Q: The most distinctive feature of this site is an aspartate on a strand, with a second aspartate two positions further along. The target is bacterial 2-amino-4-hydroxy-6-hydroxymethyldihydropteridine pyrophosphokinase, an enzyme of folate synthesis, and the binder is a nanobody. Both chains are numbered sequentially as shown, so the nanobody numbers don't follow an antibody scheme.
Target sequence: MRFTTTNFQFSLLYFYLTTAYLLLGSNLGDRAATLRAAVDYLSQTAGVVTATSGLYETSAWGLEDQPAFLNQAVALETSLTPEQLLAACLATEQRAGRERLVRWGARTLDVDILLYGDLVQDAPSLQIPHPRLPERRFALLPLAEIGAAVAHPALGRTVAQLLAACPDELAVRRV
Starting nanobody sequence: QVQLVESGGGLVQPGRSLRLSCAASGHTISFDRMAWYRQAPGKQRELVASISRYGRTEYADSVKGRFTISRDNGKNTVYLQMNSLKPEDTAVYYCNVERSGYWGQGTQVTVSS

Co-folded model of the target and the binder:
């Protein structure tokens, strides 16, 4: 370990490391394989994956024959800024879209930023925390598996408390 | 109270175009993946097109190159431009907020020779 640099420079490196929480979702094709590939790509391009939830399936949308989403929460330790992390998420979605050799649309990957440390940001291009997080059981359930005690920086409630109060009635189950 | 209201359907001859609109109220769609589905009589509802919150689009193979999904978040509205319509496109078209229970009532598109 070379720490001949000043303490100021070492401290700046630690200030750039942030835990972000992402939600990944896929509804067509081999959904589990799509999510695994996305996690691998994020681990190579965006930071260190420190936790992954299990897979959570949204029930049929009131219709048995509608595509069901698999959802997975990911904790990521990152030095990327919020905007750089968004670009990595979009690149991950786009990479999944290039796998068109199977089934309808093969490109059913969404990668959303749910939380980025304690940042509260309401820029038109990127809102953090995700504005719909308190209303989405499909996000809160997997997130609670890996971060139940994490506080929502704008609402002052934990993920567990948000899940308990969530008005979303669409069923979500761990698979 | 969330409502999705589709409009723009109708009866057209093959080869013509229609533009569908889906106006949302009681819910800001700018944070959602939005989709158009269709259902022909006696068939299952099928995904036609979807658009991510950031504008990435996907299409069923049967409509690729002929249909274009778009969104105007400022008007809280999603569109489906349908060109080169075929009799096989005859269906009720539904707007949907993905991963939700929010559906429109549907608009009929009929393409008859």
């Amino acid at each position: 370990m070379r720490f001949t640099t000043t303490n100021f420079q070492f401290s700046l490196l630690y200030f750039y490391l942030t835990t972000a929480y992402l939600l990944l979702g896929s509804n067509l094709g081999d959904r589990a394989a799509t999510l695994r590939a996305a996690v691998d790509y994020l681990s190579q391009t965006a930071g260190v994956v420190t936790a992954t939830s299990g897979l959570y399936e949204t029930s049929a949308w009131g219709l048995e024959d509608q595509p069901a989403f698999l959802n997975q929460a990911v904790a990521l330790e990152t030095s990327l800024t919020p905007e750089q992390l968004l670009a990595a998420c979009l690149a991950t979605e786009q990479r999944a879209g290039r796998e068109r050799l199977v089934r309808w649309g093969a490109r059913t990957l969404d990668v959303d930023i749910l939380l980025y440390g304690d940042l509260v940001q309401d820029a038109p291009s990127l809102q953090i925390p995700h504005p719909r997080l308190p209303e989405r059981r499909f996000a809160l359930l997997p997130l609670a598996e890996i971060g139940a005690a994490v506080a929502h920086p704008a609402l002052g409630r934990t993920v567990a408390q948000l899940l308990a109060a969530c008005p979303d009635e669409l069923a979500v189950r761990r698979v | 109270q969330v409502q999705l209201v589709e409009s723009g359907g109708g009866l057209v001859q093959p080869g013509r175009s229609l533009r569908l609109s889906c106006a949302a109220s009681g819910h800001t769609i700018s944070f959602d993946r939005m989709a158009w589905y269709r259902q022909a009589p006696g068939k299952q509802r099928e995904l036609v097109a979807s658009i991510s919150r950031y504008g990435r689009t996907e299409y069923a193979d049967s409509v690729k190159g002929r249909f274009t999904i778009s969104r105007d978040n400022g008007k809280n509205t999603v569109y489906l431009q349908m060109n080169s319509l075929k009799p096989e496109d005859t269906a009720v078209y539904y707007c949907n907020v993905e991963r939700s229970g929010y559906w429109g009532q549907g608009t009929q598109v009929t393409v008859s020779s």
How does the starting nanobody meet that aspartate?

A: The aspartate is target Asp110, and its partner is Asp112. In the starting model, binder Arg33 (CDR1) and Arg99 (CDR3) both form salt bridges with Asp110. Arg99 also pairs with Asp112, hydrogen-bonds to target Asn71 and lies against target Phe69 and Phe138. Nothing here has been tested in an assay: the structures are modelled, and every effect on binding is a model's prediction. Each variant is compared with the parent sequence, meaning the best design so far.

Q: Phe31 sits in CDR1. What does Phe31Ser do?

A: Predicted affinity decreases sharply, so the parent sequence stays as it is. Phe31 packs against target Gln127, Pro131 and Arg132, and its backbone hydrogen-bonds to target Arg136. Ser31 keeps only the contact with Pro131. Binder His27 gains a hydrogen bond to Arg132, but Tyr37 and Glu98 lose their packing on target Gln66 and Phe69. Size is a likely reason: serine is too small to cover what the phenyl ring covers.

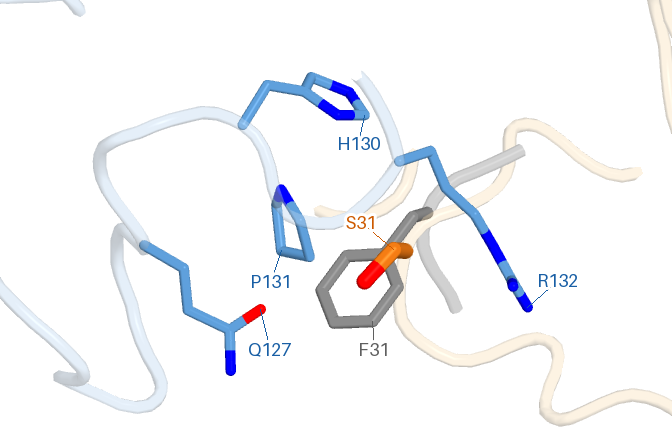
Close-up of Phe31Ser with target Gln127, His130, Pro131 and Arg132; the old side chain is gray, the new one orange and the target's residues blue. In every panel, a dashed line is a polar contact in that particular model; some don't hold up in repeat predictions, and the text doesn't count them.

Q: Next come two mutations together: His27Trp in CDR1 and Gly101Leu in CDR3. How does this variant compare?

A: The modelled interface improves, and both mutations are carried into the parent sequence. Trp27 packs against target Arg132, just as His27 does. Gly101 makes only slight contact with target Trp61 and Leu170, whereas Leu101 packs against Glu169 and Leu170. Framework residue Leu47 also gains contact with target Ala106. Leucine's added nonpolar surface plausibly helps beside Leu170, but the two mutations are never separated, so neither can claim the gain.

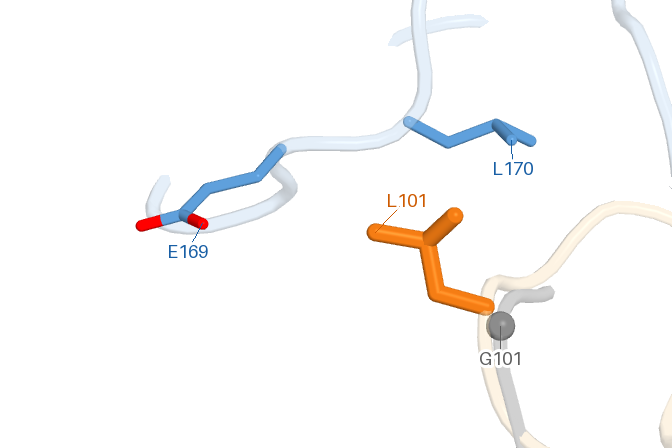
Close-up of Gly101Leu with target Glu169 and Leu170.

Q: Tyr59 is at the end of CDR2. What happens with Tyr59His?

A: This mutation is computed to be favorable, and it joins the parent sequence. Tyr59 has only marginal contact with target Gly105 and Ala106. At His59, the binder's backbone forms a hydrogen bond with the backbone of Ala106. Neighbouring Glu58 now packs against Ala106 instead of target Arg107. The new bond doesn't involve the imidazole ring, so the contacts don't show why histidine in particular should suit this position.

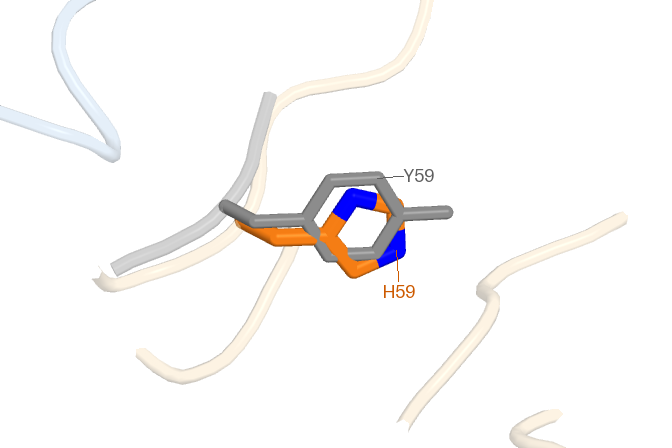
Close-up of Tyr59His, with no target residue close enough to be drawn.

Q: Now Arg53Lys in CDR2 is paired with Ser100Glu in CDR3. What is the effect?

A: By the model, this variant is far less likely to bind, and the parent sequence is kept. Arg53 hydrogen-bonds to target Gln127 and His130; Lys53 gives up both and forms a salt bridge with Asp112. Ser100 scarcely meets Leu170, while Glu100 pairs with target Arg136. Arg56 gains a hydrogen bond to the backbone of target Glu93. Against these gains, Phe31 loses its backbone bond to Arg136, Gln44 its packing on target Asp65, and Glu58 its salt bridge with target Arg100. The new charge pairs apparently don't repay those losses, though the blame can't be divided between the two mutations.

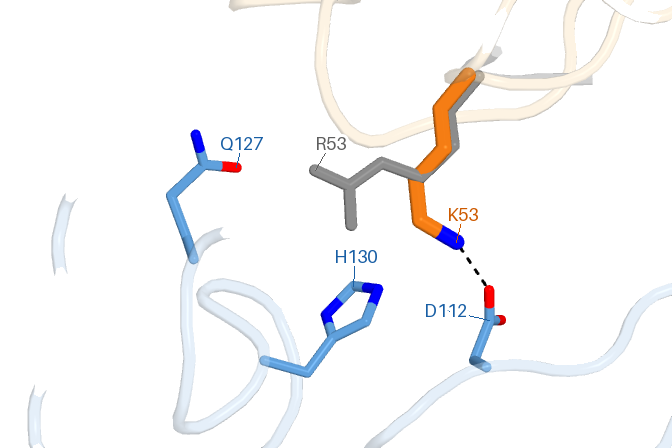
Close-up of Arg53Lys with target Asp112, Gln127 and His130.

Q: Arg56, also in CDR2, lies against target Glu93 and Gln94. How does Arg56Phe fare?

A: The modelled interaction gets weaker, and the mutation is not kept. Phe56 still packs against Glu93 and Gln94, so shape contact survives. Elsewhere, Asp32 loses its salt bridge with target Arg132, Arg53 loses its hydrogen bond to Gln127, and Leu47 shifts from Ala106 to target Leu28. One plausible cost is charge: phenylalanine offers nothing positive to acidic Glu93.

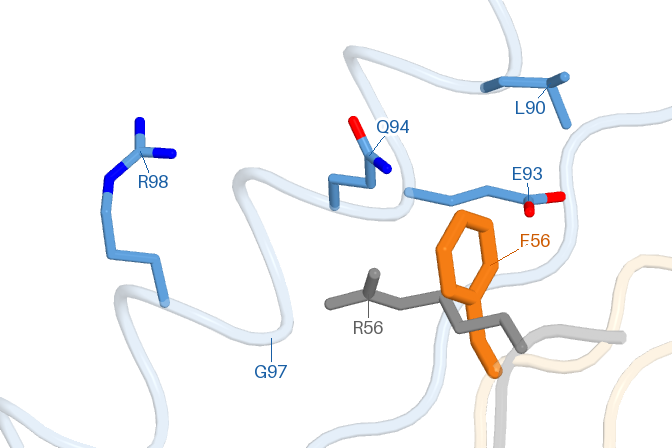
Close-up of Arg56Phe with target Leu90, Glu93, Gln94, Gly97 and Arg98.

Q: What about changing both arginines that face Asp110, with Arg33His and Arg99Lys?

A: Predicted affinity falls a long way, leaving the parent sequence in place. Arg33 packs against target Thr108 and Asp110 and forms a salt bridge with Asp110; His33 lies against target Arg107 instead. Lys99 keeps the salt bridge with Asp110 and the packing on Phe69 and Phe138, and it gains contacts with Trp61, but it loses the hydrogen bond to Asn71 and the packing on target Thr58. Glu98 gains a salt bridge with Arg107, while Phe31, Arg45 and Glu58 lose polar contacts with target Arg136, Asp65 and Arg100. Histidine, usually mostly uncharged, is probably a poorer partner for Asp110, but the pair leaves each mutation's share unknown.

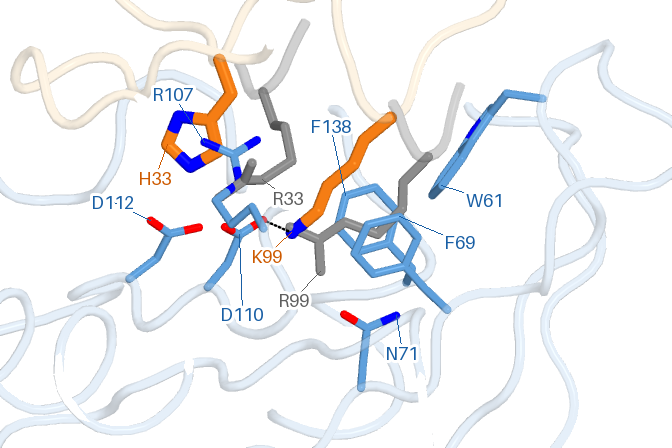
Close-up of Arg99Lys and Arg33His with target Trp61, Phe69, Asn71, Arg107, Asp110, Asp112 and Phe138.

Q: Arg99Gly changes the CDR3 arginine alone. What follows?

A: The modelled interface deteriorates badly, and the parent sequence stands. The salt bridge with Asp110, the hydrogen bond to Asn71 and the packing on Thr58, Phe69 and Phe138 all go. Gly99 has just a faint contact with Phe138 and Leu170. Arg33 moves against target Arg107, where like charges meet. With no side chain, glycine can supply neither the charge nor the bulk of arginine, which fits the large loss.

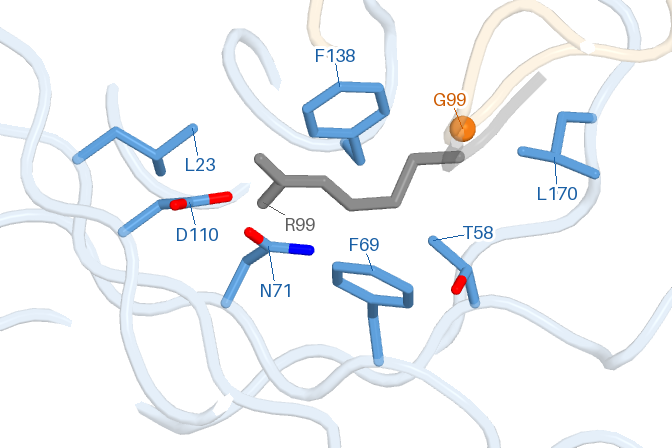
Close-up of Arg99Gly with target Leu23, Thr58, Phe69, Asn71, Asp110, Phe138 and Leu170.

Q: Asp32 in CDR1 faces two target arginines, Arg132 and Arg136. What does Asp32Trp do?

A: It is computed to be strongly unfavorable and is dropped. Asp32 forms salt bridges with both arginines. With Trp32, the model can't settle on a reliable placement of the nanobody, so there are no new contacts to interpret. Tryptophan brings size but no negative charge, which is a reasonable explanation for its poor fit between two positive residues.

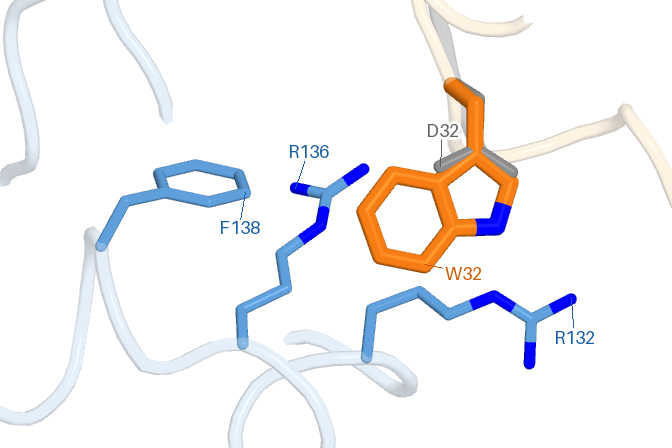
Close-up of Asp32Trp, laid onto the earlier design's pose, with target Arg132, Arg136 and Phe138.

Q: Two tyrosines come in together: Phe31Tyr in CDR1 and Glu58Tyr in CDR2. Where does that leave the design?

A: Predicted affinity is essentially unchanged, so the parent sequence is retained. Tyr31 keeps its packing on Pro131 and Arg132 and the backbone bond to Arg136, losing only Gln127. Tyr58 loses the salt bridge with Arg100 and the contact with Ala106, keeps Thr108 and gains Leu28. Leu47 also moves from Ala106 to Leu28. Tyrosine's aromatic ring probably stands in for phenylalanine's at position 31, although a gain at one position could be hiding a loss at the other.

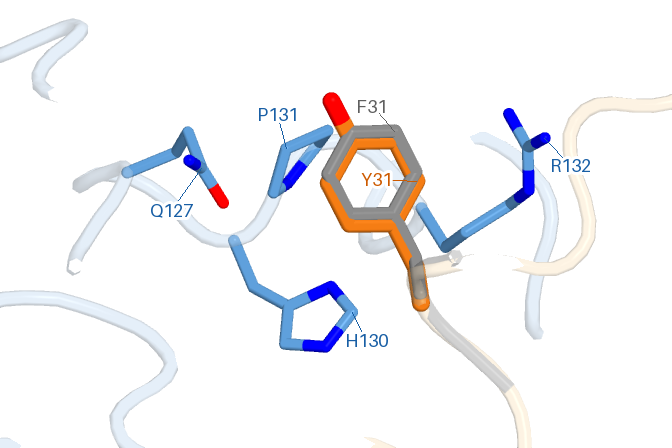
Close-up of Phe31Tyr with target Gln127, His130, Pro131 and Arg132.

Q: How does the variant with Phe31Leu and Arg56Gly do?

A: It is less likely to bind, by the model, and isn't adopted. Leu31 keeps Pro131, Arg132 and the backbone bond to Arg136, but not Gln127. Gly56 makes no lasting contact, so the packing on Glu93 and Gln94 disappears. Arg53 loses its bond to Gln127, and Glu58 and Leu47 both leave Ala106; Trp103 gains packing on Trp61. Glycine's missing side chain may account for part of the drop, but leucine's share is unresolved.

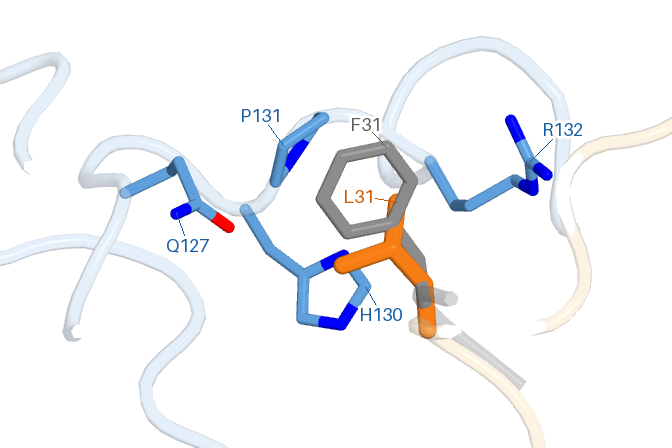
Close-up of Phe31Leu with target Gln127, His130, Pro131 and Arg132.

Q: Arg53Tyr is combined with Ser100Pro. What is predicted?

A: The modelled interaction becomes much weaker, and the parent sequence doesn't change. The Tyr53 side chain hydrogen-bonds to the backbone of Gln127 and packs against His130. Pro100 has no stable contact with the target. Tyr54 gains contacts with Asp112 and the backbone of target Ile113, but Arg99 leaves Thr58, Tyr37 leaves target Pro67, and Arg45 loses its backbone bond to Asp65. Glu98 also ends up near Asp110, where two negative charges should repel, a possible contributor. The two mutations can't be judged separately.

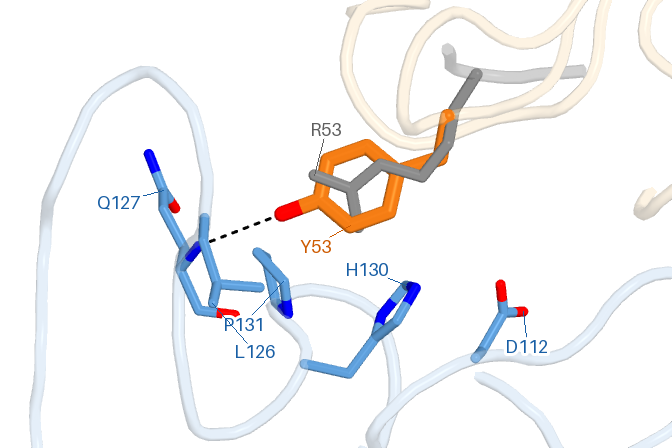
Close-up of Arg53Tyr with target Asp112, Leu126, Gln127, His130 and Pro131.

Q: Glu98 sits beside Arg99 in CDR3. What does Glu98Arg do?

A: Predicted affinity drops heavily, and the mutation is set aside. Arg98 still packs against Phe69, as Glu98 does. The changes lie around it: Arg99 gains a salt bridge with Asp112 but comes close to the like charge of Arg136, Glu58 loses its bridge to Arg100, and Tyr37 and Leu47 lose packing on Pro67 and Ala106. Extra positive charge in a region already holding several arginines is a likely problem.

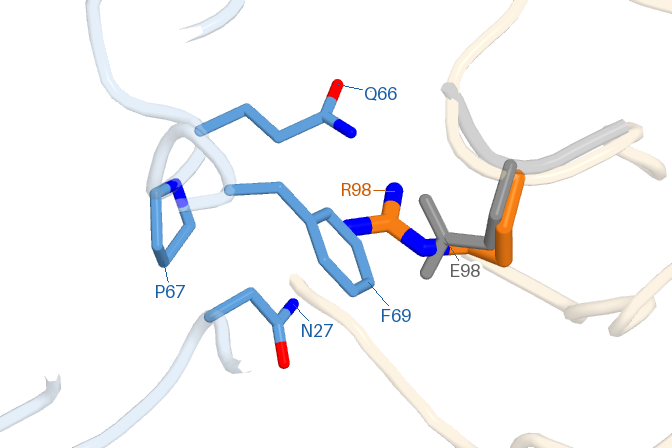
Close-up of Glu98Arg with target Asn27, Gln66, Pro67 and Phe69.

Q: Asp32Glu keeps the acid in CDR1, and Arg56Tyr puts an aromatic ring in CDR2. How does the pair score against the parent sequence?

A: It is computed to be highly unfavorable, so neither mutation is kept. Glu32 retains both salt bridges, with Arg132 and Arg136. Tyr56 keeps Gln94 but loses Glu93, and Leu47 moves from Ala106 to Leu28. These are modest changes, and they don't explain the size of the drop or show which mutation causes it.

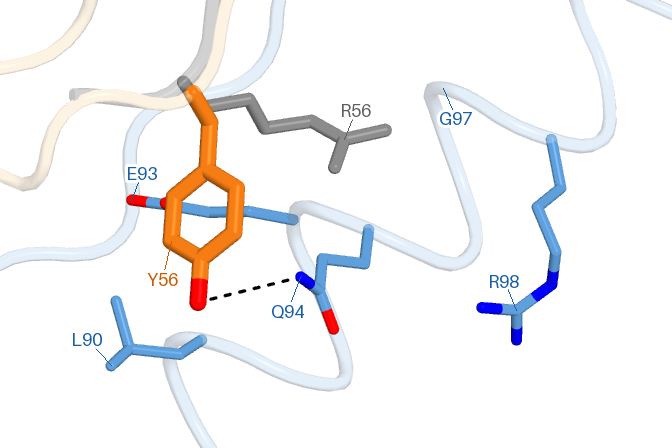
Close-up of Arg56Tyr with target Leu90, Glu93, Gln94, Gly97 and Arg98.

Q: Does Arg99His preserve enough of the CDR3 arginine's role?

A: Not in the model: predicted affinity decreases greatly, and the parent sequence remains. His99 still packs against Phe69 and Phe138, but it loses Thr58, the hydrogen bond to Asn71 and the salt bridge with Asp110. Glu58 also loses its bridge to Arg100. Ring packing alone seems insufficient here, since histidine is shorter than arginine and usually mostly uncharged.

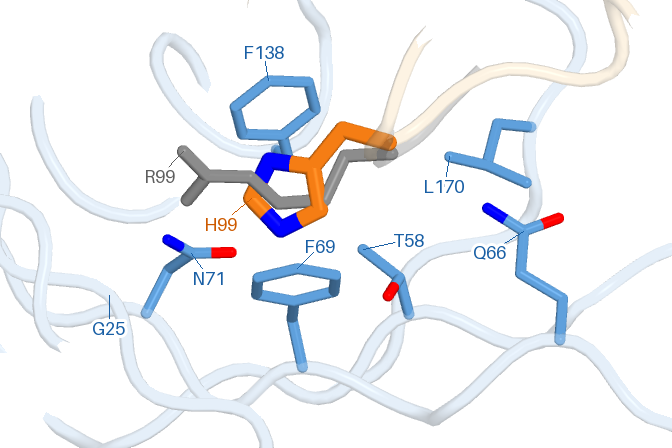
Close-up of Arg99His with target Gly25, Thr58, Gln66, Phe69, Asn71, Phe138 and Leu170.

Q: Phe31Tyr returns, this time with Ser50Thr in CDR2. What is the result?

A: The modelled interface deteriorates markedly, and the parent sequence is unchanged. Tyr31 keeps every contact of Phe31. Ser50 only grazes Thr108, and Thr50 has no steady contact at all. Arg33 loses its packing on Thr108, Tyr37 leaves Pro67, and Arg45 loses its backbone bond to Asp65. Since Tyr31 also appears in a variant with no overall loss, threonine's extra bulk is the likelier culprit, though the mutations aren't isolated.

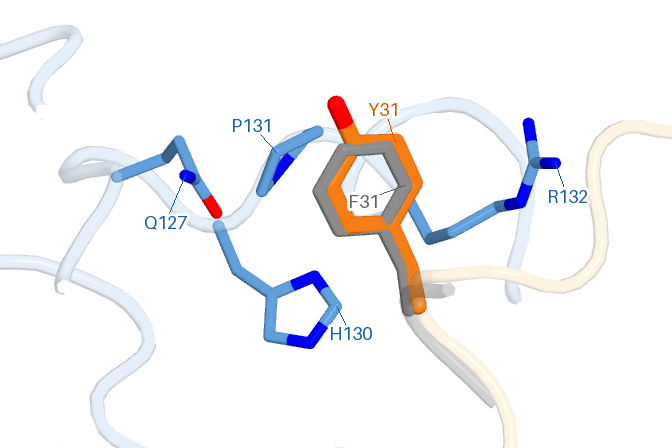
Close-up of Phe31Tyr with target Gln127, His130, Pro131 and Arg132.

Q: And Arg53Met, on its own?

A: This variant is much less likely to bind, by the model, and isn't carried forward. Met53 packs against His130 but loses the hydrogen bonds to Gln127 and His130. Tyr54 exchanges Leu90 for target Ser125 and Leu126, while Glu58 loses its bridge to Arg100 and its packing on Thr108. Methionine is long enough to touch the surface but can't replace arginine's hydrogen bonding, which probably matters here.

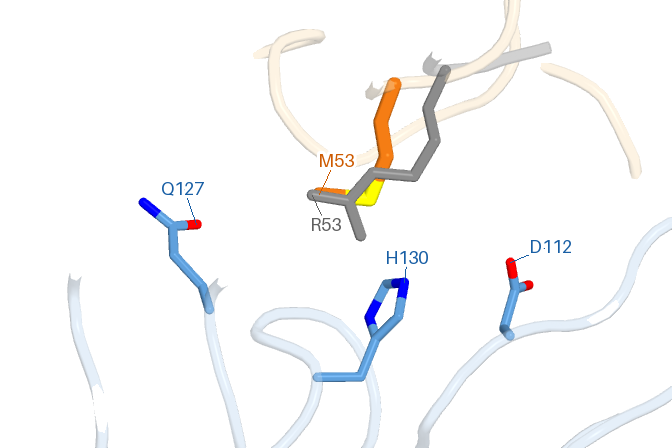
Close-up of Arg53Met with target Asp112, Gln127 and His130.

Q: Which design is the overall best?

A: It is the parent sequence carrying His27Trp, Tyr59His and Gly101Leu, and its predicted affinity is far higher than that of the starting nanobody. In its modelled interface, Leu101 packs against Trp61, Glu169 and Leu170.
Best nanobody sequence: QVQLVESGGGLVQPGRSLRLSCAASGWTISFDRMAWYRQAPGKQRELVASISRYGRTEHADSVKGRFTISRDNGKNTVYLQMNSLKPEDTAVYYCNVERSLYWGQGTQVTVSS

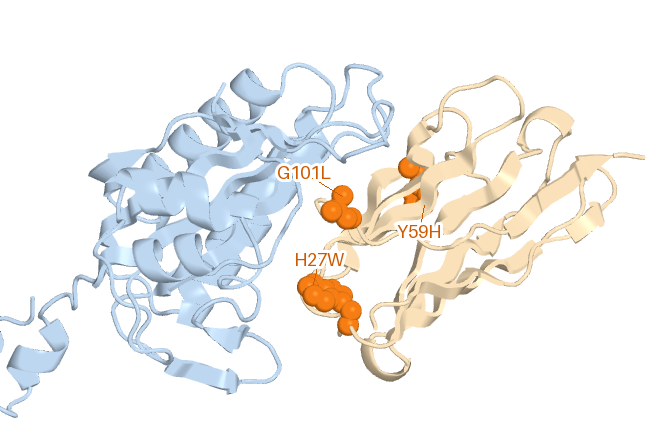
The whole final complex, with the target pale blue, the binder pale orange and the side chains that differ from the start shown as orange spheres.

Q: What, then, does this target want from a binder?

A: The predictions favor positive charge toward Asp110, supplied by Arg33 and Arg99. Position 99 has the clearest case: it wants a long, charged side chain that also lies along Phe69 and Phe138, and glycine and histidine each fail there alone. Lysine is tested only alongside Arg33His, so its own effect is uncertain.

Facing Arg132 and Arg136, position 32 wants an acid. Tryptophan does badly, while glutamate keeps the salt bridges but remains unproven because it comes with Arg56Tyr. Position 31 favors an aromatic side chain against Pro131 and Arg132; serine is too small, tyrosine looks tolerable, and leucine is unresolved.

In CDR2, arginine is the best choice seen at 53, for Gln127 and His130, and at 56, beside Glu93 and Gln94. Only methionine at 53 and phenylalanine at 56 are tested alone. Glutamate is preferred to arginine at 98. Leucine at 101 and tryptophan at 27 are favored as a pair, and histidine at 59 is favored for reasons the contacts leave partly open.

What to avoid is removing charge opposite a charged target residue, shrinking side chains that cover the surface, and adding positive charge near the target's arginines. A new salt bridge is no guarantee of improvement if established contacts are lost in exchange.